User: The target is the transcription elongation factor GreA/GreB C-terminal domain-containing protein from Eubacteriales.

Target sequence: MSFLISHENCRRLHEQITAITACATALEKENKRLDEELSYLTGVYLPQIKKLLAEAECDDAHGMAVPQAVIGSDVNVTDMDTDEEFHFRIVSSATFELEGDDVTFSSPIGKALMMRKVGDIVEFNAPIGTIRYKIVSITLNSDIDFTNHKSVQTV

Starting binder sequence: SEEEREELRRLARKAYLIAAKGGDPPAREIASIVDRSSSREDAIATARERFGDAPTGRARSILEEIEQ

A model of the two together, with the target as the first chain:
């Protein structure tokens, strides 16, 4: 069953593909290794975004909702143990001075959320035990700037 | 006391959740300090020794939680 993604969010996701590809291509031209983060983006994330776009239809009926937690998305969760609600925005490590709701996609919380769907119960381990969140909603409301990625820019 | 131990466990949980957002390695160390401490006062003293004045970012957020 295909998911409807707004025309704007279809364009945003296509732009992510272009930006990530450009970053990786630039490093290859300089004969540099991909760092761990860019390796994840090219090897794991990018194929999943391409599949998501191939299976979706661009249509504005569902507003800014997206079917899976992508980079830049706003994810609302409920803590299964405390019933508290949290909001996260998934960002890259290149983001200057993180805001309170920002989570990097490589952090324990970010890793647990990446590519998961509304209704999923996700887990990550902390020294105090396993933390369980239920994903309540996912929207994509902003672009993510990949041009500040350190591995692409030289001094 | 049992109530103080319960409060510290709740604070440690909050601290680890703040640190788990990533992007601030000192935040994880402060969360560990809270988790290992026997009192709120001890956690504050230890964190101040390690970070001195005015930490920023998530480390600051955690310190604000334990000082309440």

Advisor: Every structure and effect here is computed, not measured, and comes from comparing predicted interfaces.

User: Would you expect two binder mutations, asparagine in place of Asp35 and alanine in place of Arg58, to help it engage the target?

Advisor: No, they should greatly hinder engagement. Arg58 lies against the target's Leu98 and hydrogen-bonds to its Asp102 backbone, while Asp35 has no steady contact. Alanine cannot make that bond, which may be why the candidate finds no reliable pose.

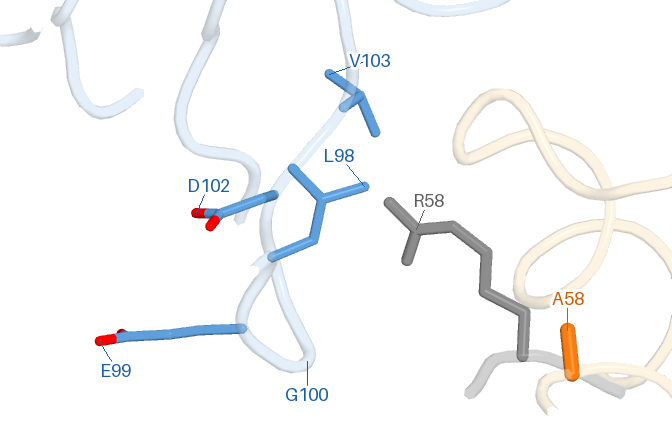
Alanine in place of Arg58 near target Leu98 and Asp102, with the old side chain gray, the new orange and the target blue. The close-ups each come from a single predicted structure, whose polar contacts are dashed; a bond that most other predictions lack is treated as absent in the text.

User: Is glutamate in place of Tyr16, with phenylalanine in place of Leu17, likely to make the binder stickier?

Advisor: No, it is predicted to be far less sticky. In the binder's first helix, Tyr16 rests on target Pro127 and Ile128, and Leu17 on target Phe124 and Ile131. Charge or extra bulk may suit this nonpolar patch poorly, and no dependable complex emerges.

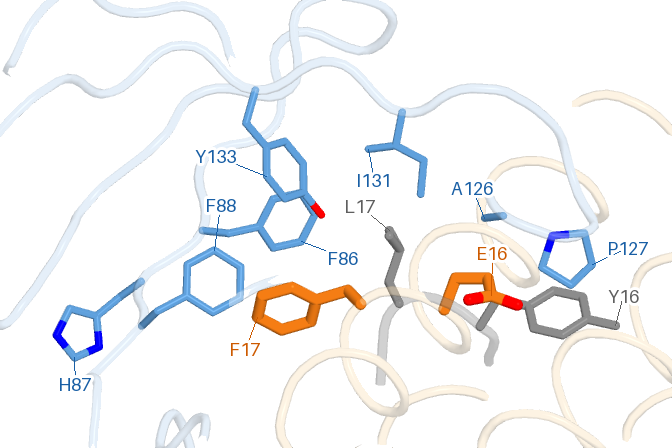
Glutamate at 16 and phenylalanine at 17, near target Phe86, Pro127 and Ile131.

User: What is the expected effect of serine in place of Tyr16 and glutamate in place of Asp35?

Advisor: They are expected to diminish binding. The ring covering target Pro127 and Ile128 goes, and an acidic side chain in the second helix lengthens. The pose becomes uncertain, and either mutation could be responsible.

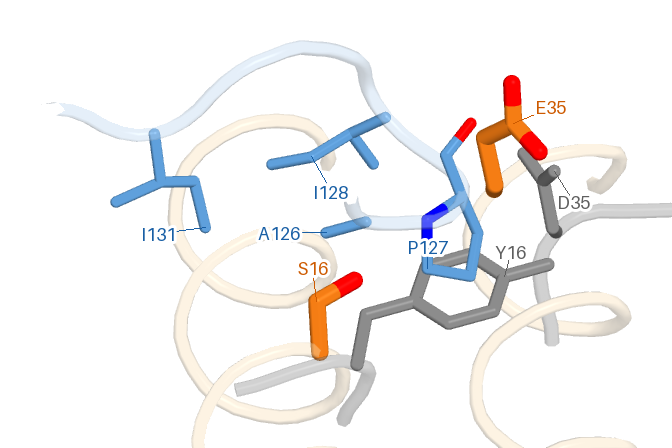
Serine at 16 and glutamate at 35, near target Pro127 and Ile128.

User: Would you expect glutamate in place of Arg9 and isoleucine in place of Leu17 to help?

Advisor: Yes, they should help, and this candidate becomes the parent sequence. Position 17 keeps target Ile131 but trades Phe124 for Phe86, and the binder's Tyr16 gains target Ala126. Isoleucine may fit this hydrophobic patch better. Position 9 makes no steady contact either way, though its charge reversal could contribute.

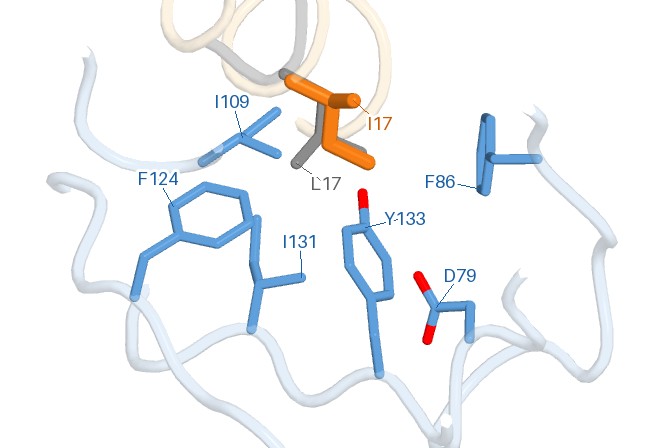
Isoleucine in place of Leu17, among target Phe86, Phe124 and Ile131.

User: Is proline in place of Arg10, with arginine in place of Lys21, likely to make it stickier?

Advisor: No, likely far less sticky. Arg21 keeps lysine's contacts, including packing on target Phe88 and Val103, but the binder's Arg58 loses a hydrogen bond to the target's Glu99 backbone. That hardly explains so large a drop. Position 10 has no steady contact, but proline may distort the first helix.

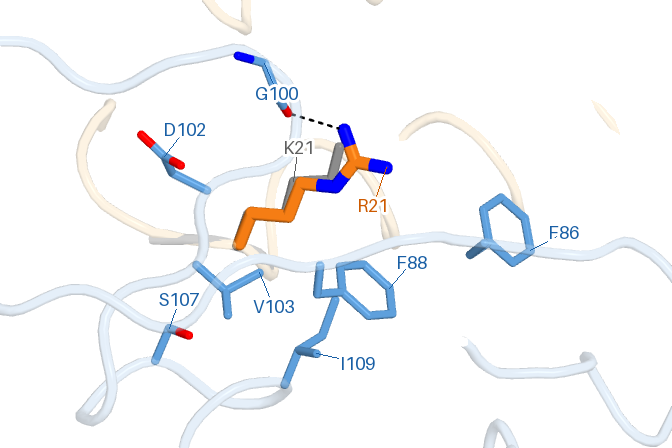
Arginine in place of Lys21, near target Phe88, Gly100 and Val103.

User: What should alanine in place of Arg13 and serine in place of Lys14 do to binding?

Advisor: They are expected to diminish it sharply. Arg13 forms salt bridges with target Asp79 and Asp81 and leans on Thr82 and Ile128, whereas Lys14 has no lasting contact. Losing the bridges plausibly explains why no convincing pose remains.

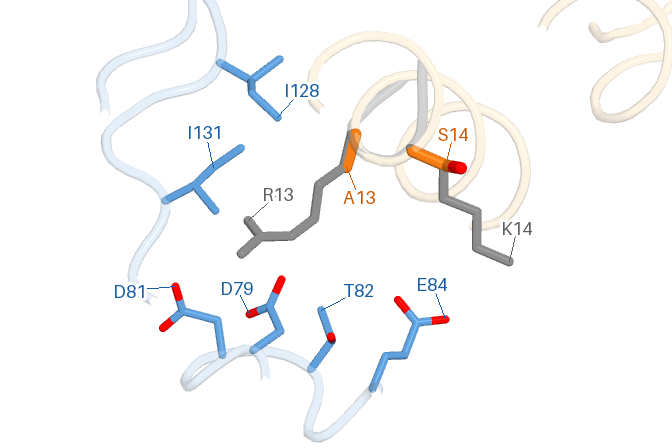
Alanine at 13 and serine at 14, laid onto the parent's pose near target Asp79 and Asp81.

User: Would you expect methionine in place of Lys21, valine in place of Gly22 and isoleucine in place of Arg28 to help?

Advisor: No, together they should hinder engagement badly. In the parent sequence, Lys21 hydrogen-bonds to the target's Gly100 backbone, Gly22 grazes the target from a loop, and Arg28 rests on target Pro127. The candidate has no trustworthy pose, so the three effects cannot be separated.

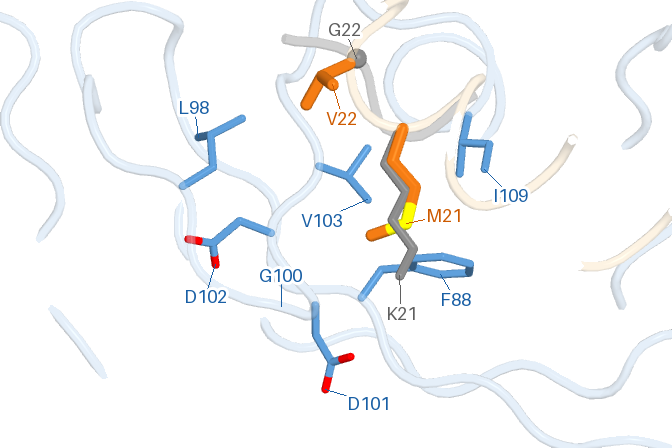
Methionine at 21 and valine at 22, near target Phe88, Leu98 and Val103.

User: Is asparagine in place of Arg13, with glutamine in place of Lys21, likely to make it stickier?

Advisor: No, likely much less sticky. Two positive charges facing an acidic surface disappear, and the binder's placement becomes unclear. Asparagine is short and neutral, so it cannot reproduce the salt bridges to target Asp79 and Asp81.

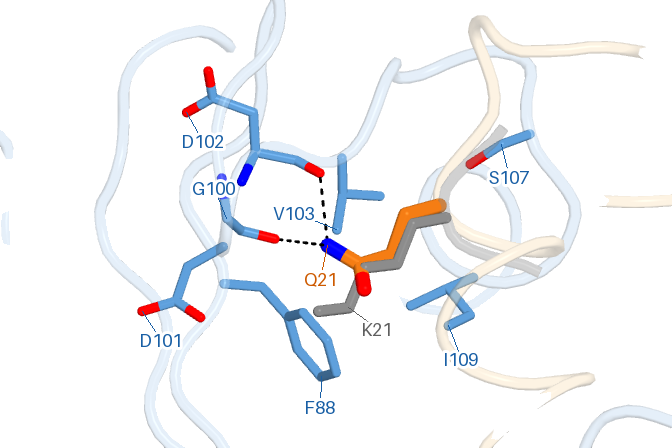
Glutamine in place of Lys21, near target Phe88, Gly100 and Val103.

User: What is the expected effect of arginine in place of Tyr16 and glutamine in place of Ile17?

Advisor: Binding is expected to fall steeply. Tyr16 covers target Ala126 through Ile128, and Ile17 meets target Phe86 and Ile131. A charge and an amide probably sit poorly on these nonpolar groups, and the model settles on no pose.

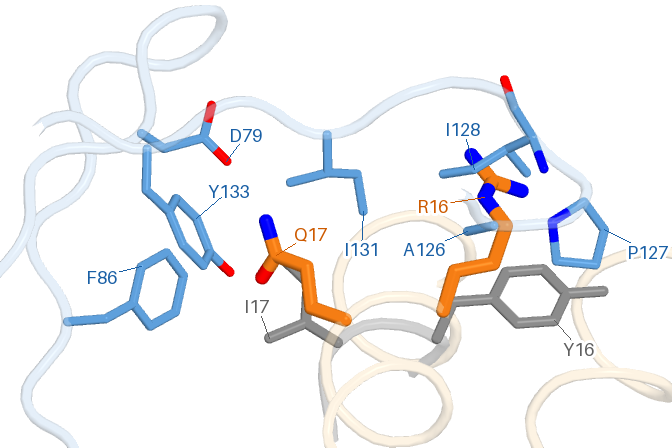
Arginine at 16 and glutamine at 17, laid onto the parent's pose near target Phe86, Pro127 and Ile131.

User: Would you expect leucine in place of Tyr16 and histidine in place of Lys21 to help?

Advisor: No, they should strongly hinder engagement. Leucine keeps position 16 hydrophobic, yet no reliable complex forms. Histidine's rigid ring may fit between target Phe88 and Val103 less well than lysine's flexible chain.

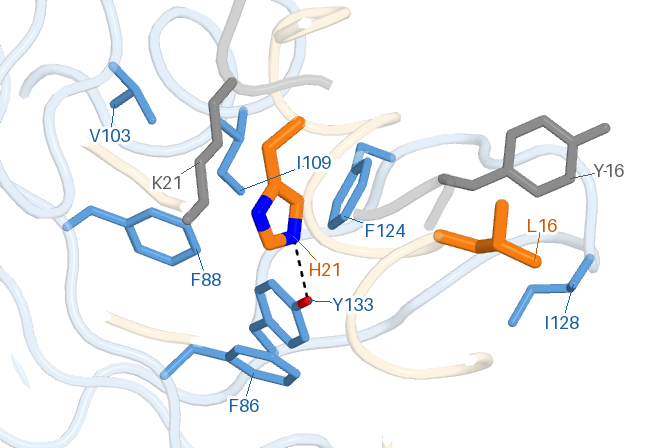
Leucine at 16 and histidine at 21, near target Phe88, Val103 and Ile128.

User: Is glutamate in place of Tyr16, with serine in place of Arg36, likely to make it stickier?

Advisor: No, likely far less sticky, with no dependable pose. Arg36 has no steady contact, so suspicion falls on glutamate, which again brings a charge to the target's nonpolar Pro127 and Ile128.

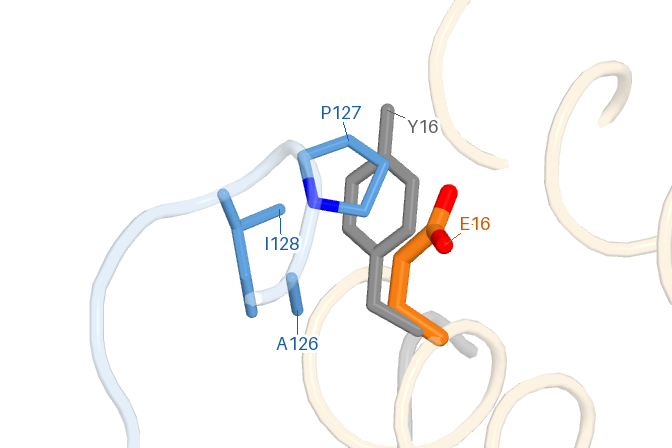
Glutamate in place of Tyr16, beside target Ala126, Pro127 and Ile128.

User: How should glycine in place of Lys21 and serine in place of Asp35 affect binding?

Advisor: They are expected to diminish it greatly, leaving the pose unresolved. Asp35 only brushes target Ile128. Glycine is the likelier cause, since it leaves nothing to pack on target Phe88 and Val103 and may loosen the helix.

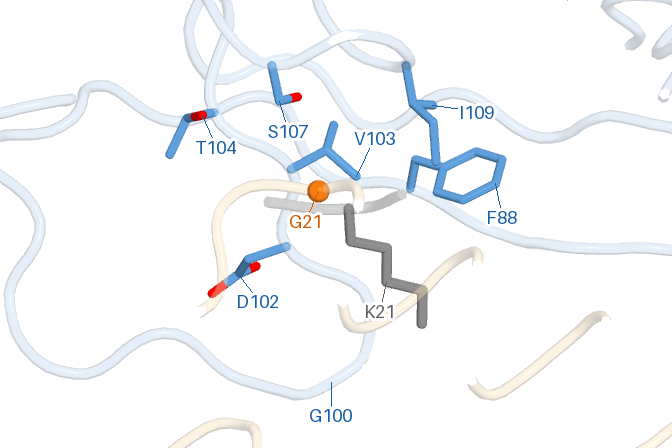
Glycine in place of Lys21, near target Phe88, Val103 and Thr104.

User: Would you expect arginine in place of Lys14, threonine in place of Lys21 and isoleucine in place of Arg28 to help?

Advisor: No, they should hinder engagement severely. The mutation at 14 is conservative, but threonine may be too short to span target Phe88 and Val103, and isoleucine may not reproduce Arg28's contact with target Pro127. No credible pose is available to check.

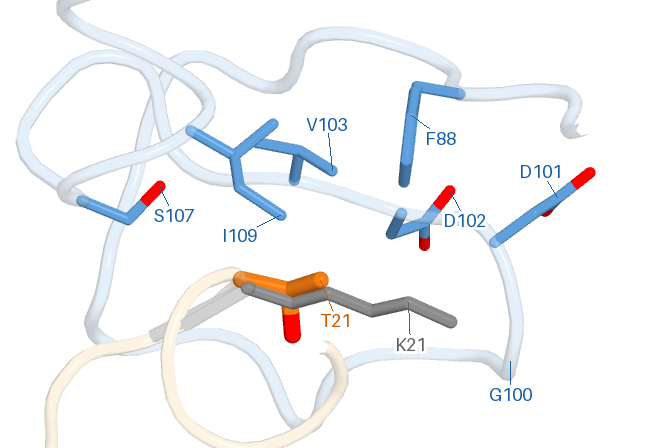
Threonine in place of Lys21, near target Phe88 and Val103.

User: Is tyrosine in place of Lys14, with glycine in place of Ala20, likely to make it stickier?

Advisor: No, likely much less sticky. Ala20 nestles against target Pro108, Ile109 and Phe124, while its backbone hydrogen-bonds to Ser107 and Ile109. Losing its methyl group and helix preference could explain the uncertain pose, although Tyr14 may share the blame.

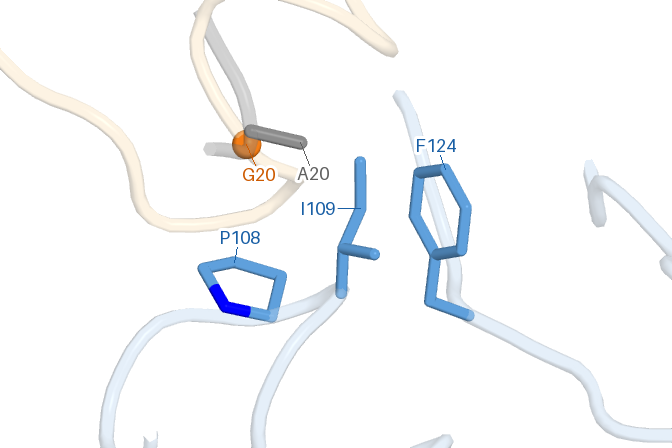
Glycine in place of Ala20, laid onto the parent's pose near target Pro108, Ile109 and Phe124.

User: What is the expected effect of glutamate in place of Arg13 and arginine in place of Lys14?

Advisor: A large loss of binding is expected, with no settled pose. Glutamate presumably repels target Asp79 and Asp81, which arginine attracts, and an arginine one position along does not compensate.

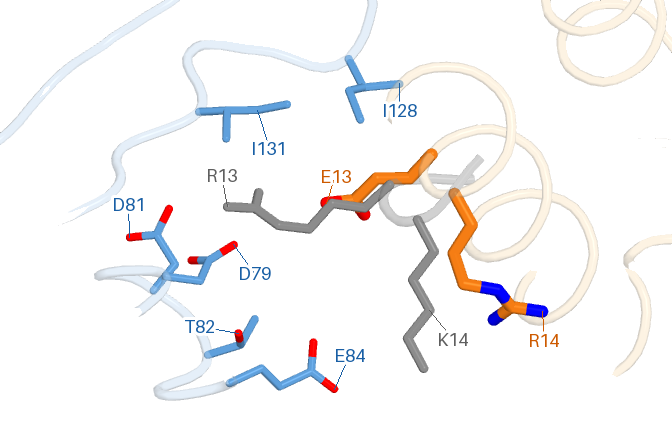
Glutamate at 13 and arginine at 14, near target Asp79, Asp81 and Glu84.

User: Would you expect serine in place of Tyr16, methionine in place of Lys21 and glutamine in place of Gly23 to help?

Advisor: Yes, they should help, and this candidate is the new parent sequence. Ser16 packs against target Ile128 and hydrogen-bonds to its backbone. Met21 gives up the bond to target Gly100 but keeps Phe88 and Val103 and adds Asp101. Gln23 reaches target Ser106.

The binder's Ala31 and Asp35 now meet target Pro127 and Ile128, perhaps because removing tyrosine lets the second helix approach. Binder Ile17 loses target Ile131, and binder Arg58 its bond to Glu99. Ser16 and Met21 both appear in earlier, poorer candidates, so their company evidently matters.

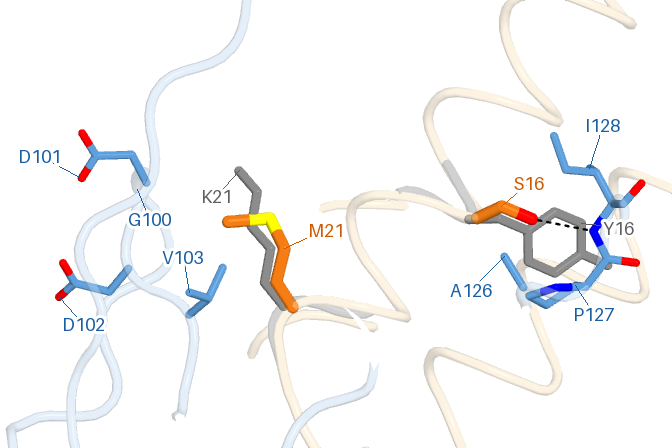
Serine at 16 and methionine at 21, near target Asp101, Val103 and Ile128.

User: Is valine in place of Gly22, with arginine in place of Ser61, likely to make it stickier?

Advisor: Yes, likely stickier, and both carry into the parent sequence. Val22, like glycine, only skims the target. In the fourth helix, position 61 trades a hydrogen bond with target Glu99 for one to the Gly100 backbone, and binder Arg58 regains the Glu99 backbone. A second arginine plausibly suits this acidic loop, though neither mutation is tested alone.

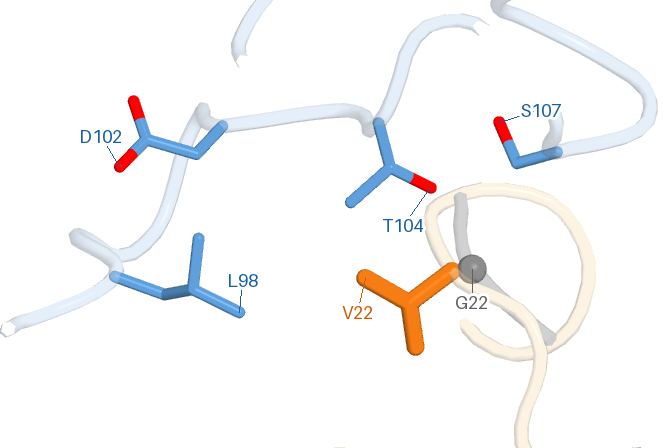
Valine in place of Gly22, near target Leu98, Thr104 and Ser107.

User: What should alanine in place of Arg13 and lysine in place of Ser32 do to binding?

Advisor: They are expected to diminish it sharply, and the pose is lost. Alanine again removes the salt bridges to target Asp79 and Asp81. Lysine may also crowd target Pro127, where the small Ser32 sits.

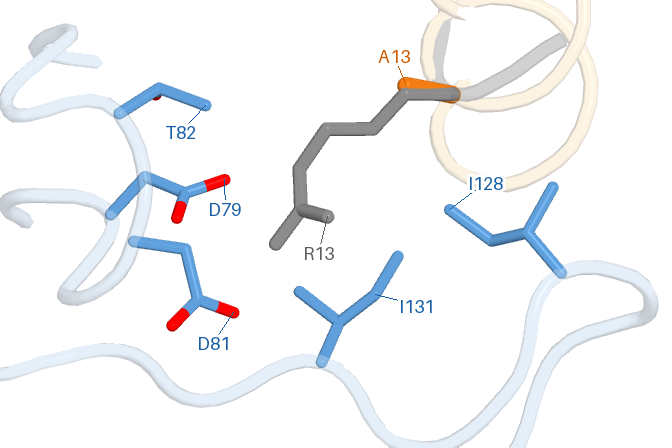
Alanine in place of Arg13, laid onto the parent's pose near target Asp79, Asp81 and Ile128.

User: Would you expect lysine in place of Met21 and glutamate in place of Asp35 to help?

Advisor: No, they should hinder engagement greatly. Lys21 recovers the bond to target Gly100 but loses Asp101, Glu35 touches target Pro127 as well as Ile128, and binder Arg58 loses its bond to Glu99. These modest shifts do not readily explain the drop, though lysine might compete with Arg61 for the same loop.

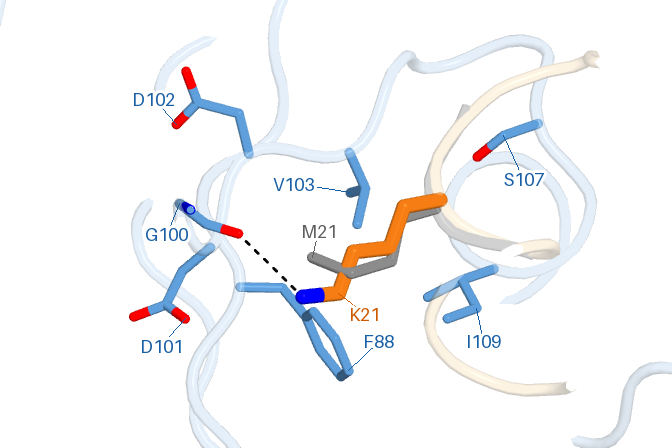
Lysine in place of Met21, near target Phe88, Gly100 and Asp101.

User: Which design comes out best, and what does this target want from a binder?

Advisor: The best carries Glu9, Ser16, Ile17, Met21, Val22, Gln23 and Arg61. It has a confident modelled interface and is predicted to bind far better than the start.

Final sequence: SEEEREELERLARKASIIAAMVQDPPAREIASIVDRSSSREDAIATARERFGDAPTGRARRILEEIEQ

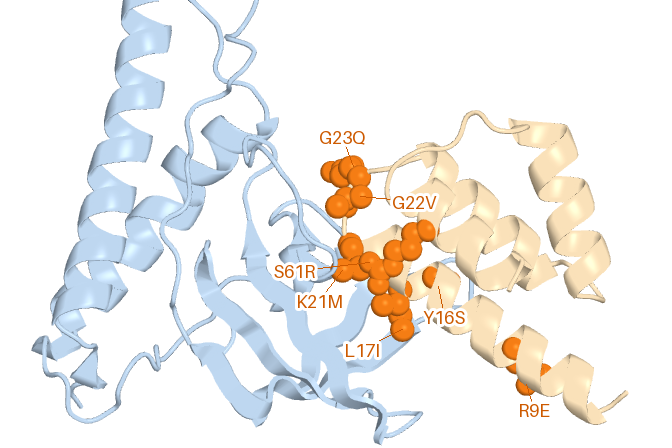
The final complex, with the target pale blue, the binder pale orange and side chains that differ from the start as orange spheres.

The predictions favor arginine at binder position 13 for target Asp79 and Asp81, and arginines at 58 and 61 for the backbone of the target's acidic loop, Glu99 to Asp102. Between them lies a hydrophobic center, with isoleucine at 17 on target Phe86, alanine at 20 against Pro108, Ile109 and Phe124, and flexible methionine at 21 on Phe88 and Val103. Small residues at 16, 31 and 32 suit target Pro127 and Ile128, and glutamine at 23 bonds to the target's Ser106 backbone.

They disfavor replacing Arg13, charge at 16, a polar or aromatic residue at 17, glycine at 20, short or rigid side chains at 21, and proline in the first helix. Because every candidate combines mutations, each of these preferences remains an inference.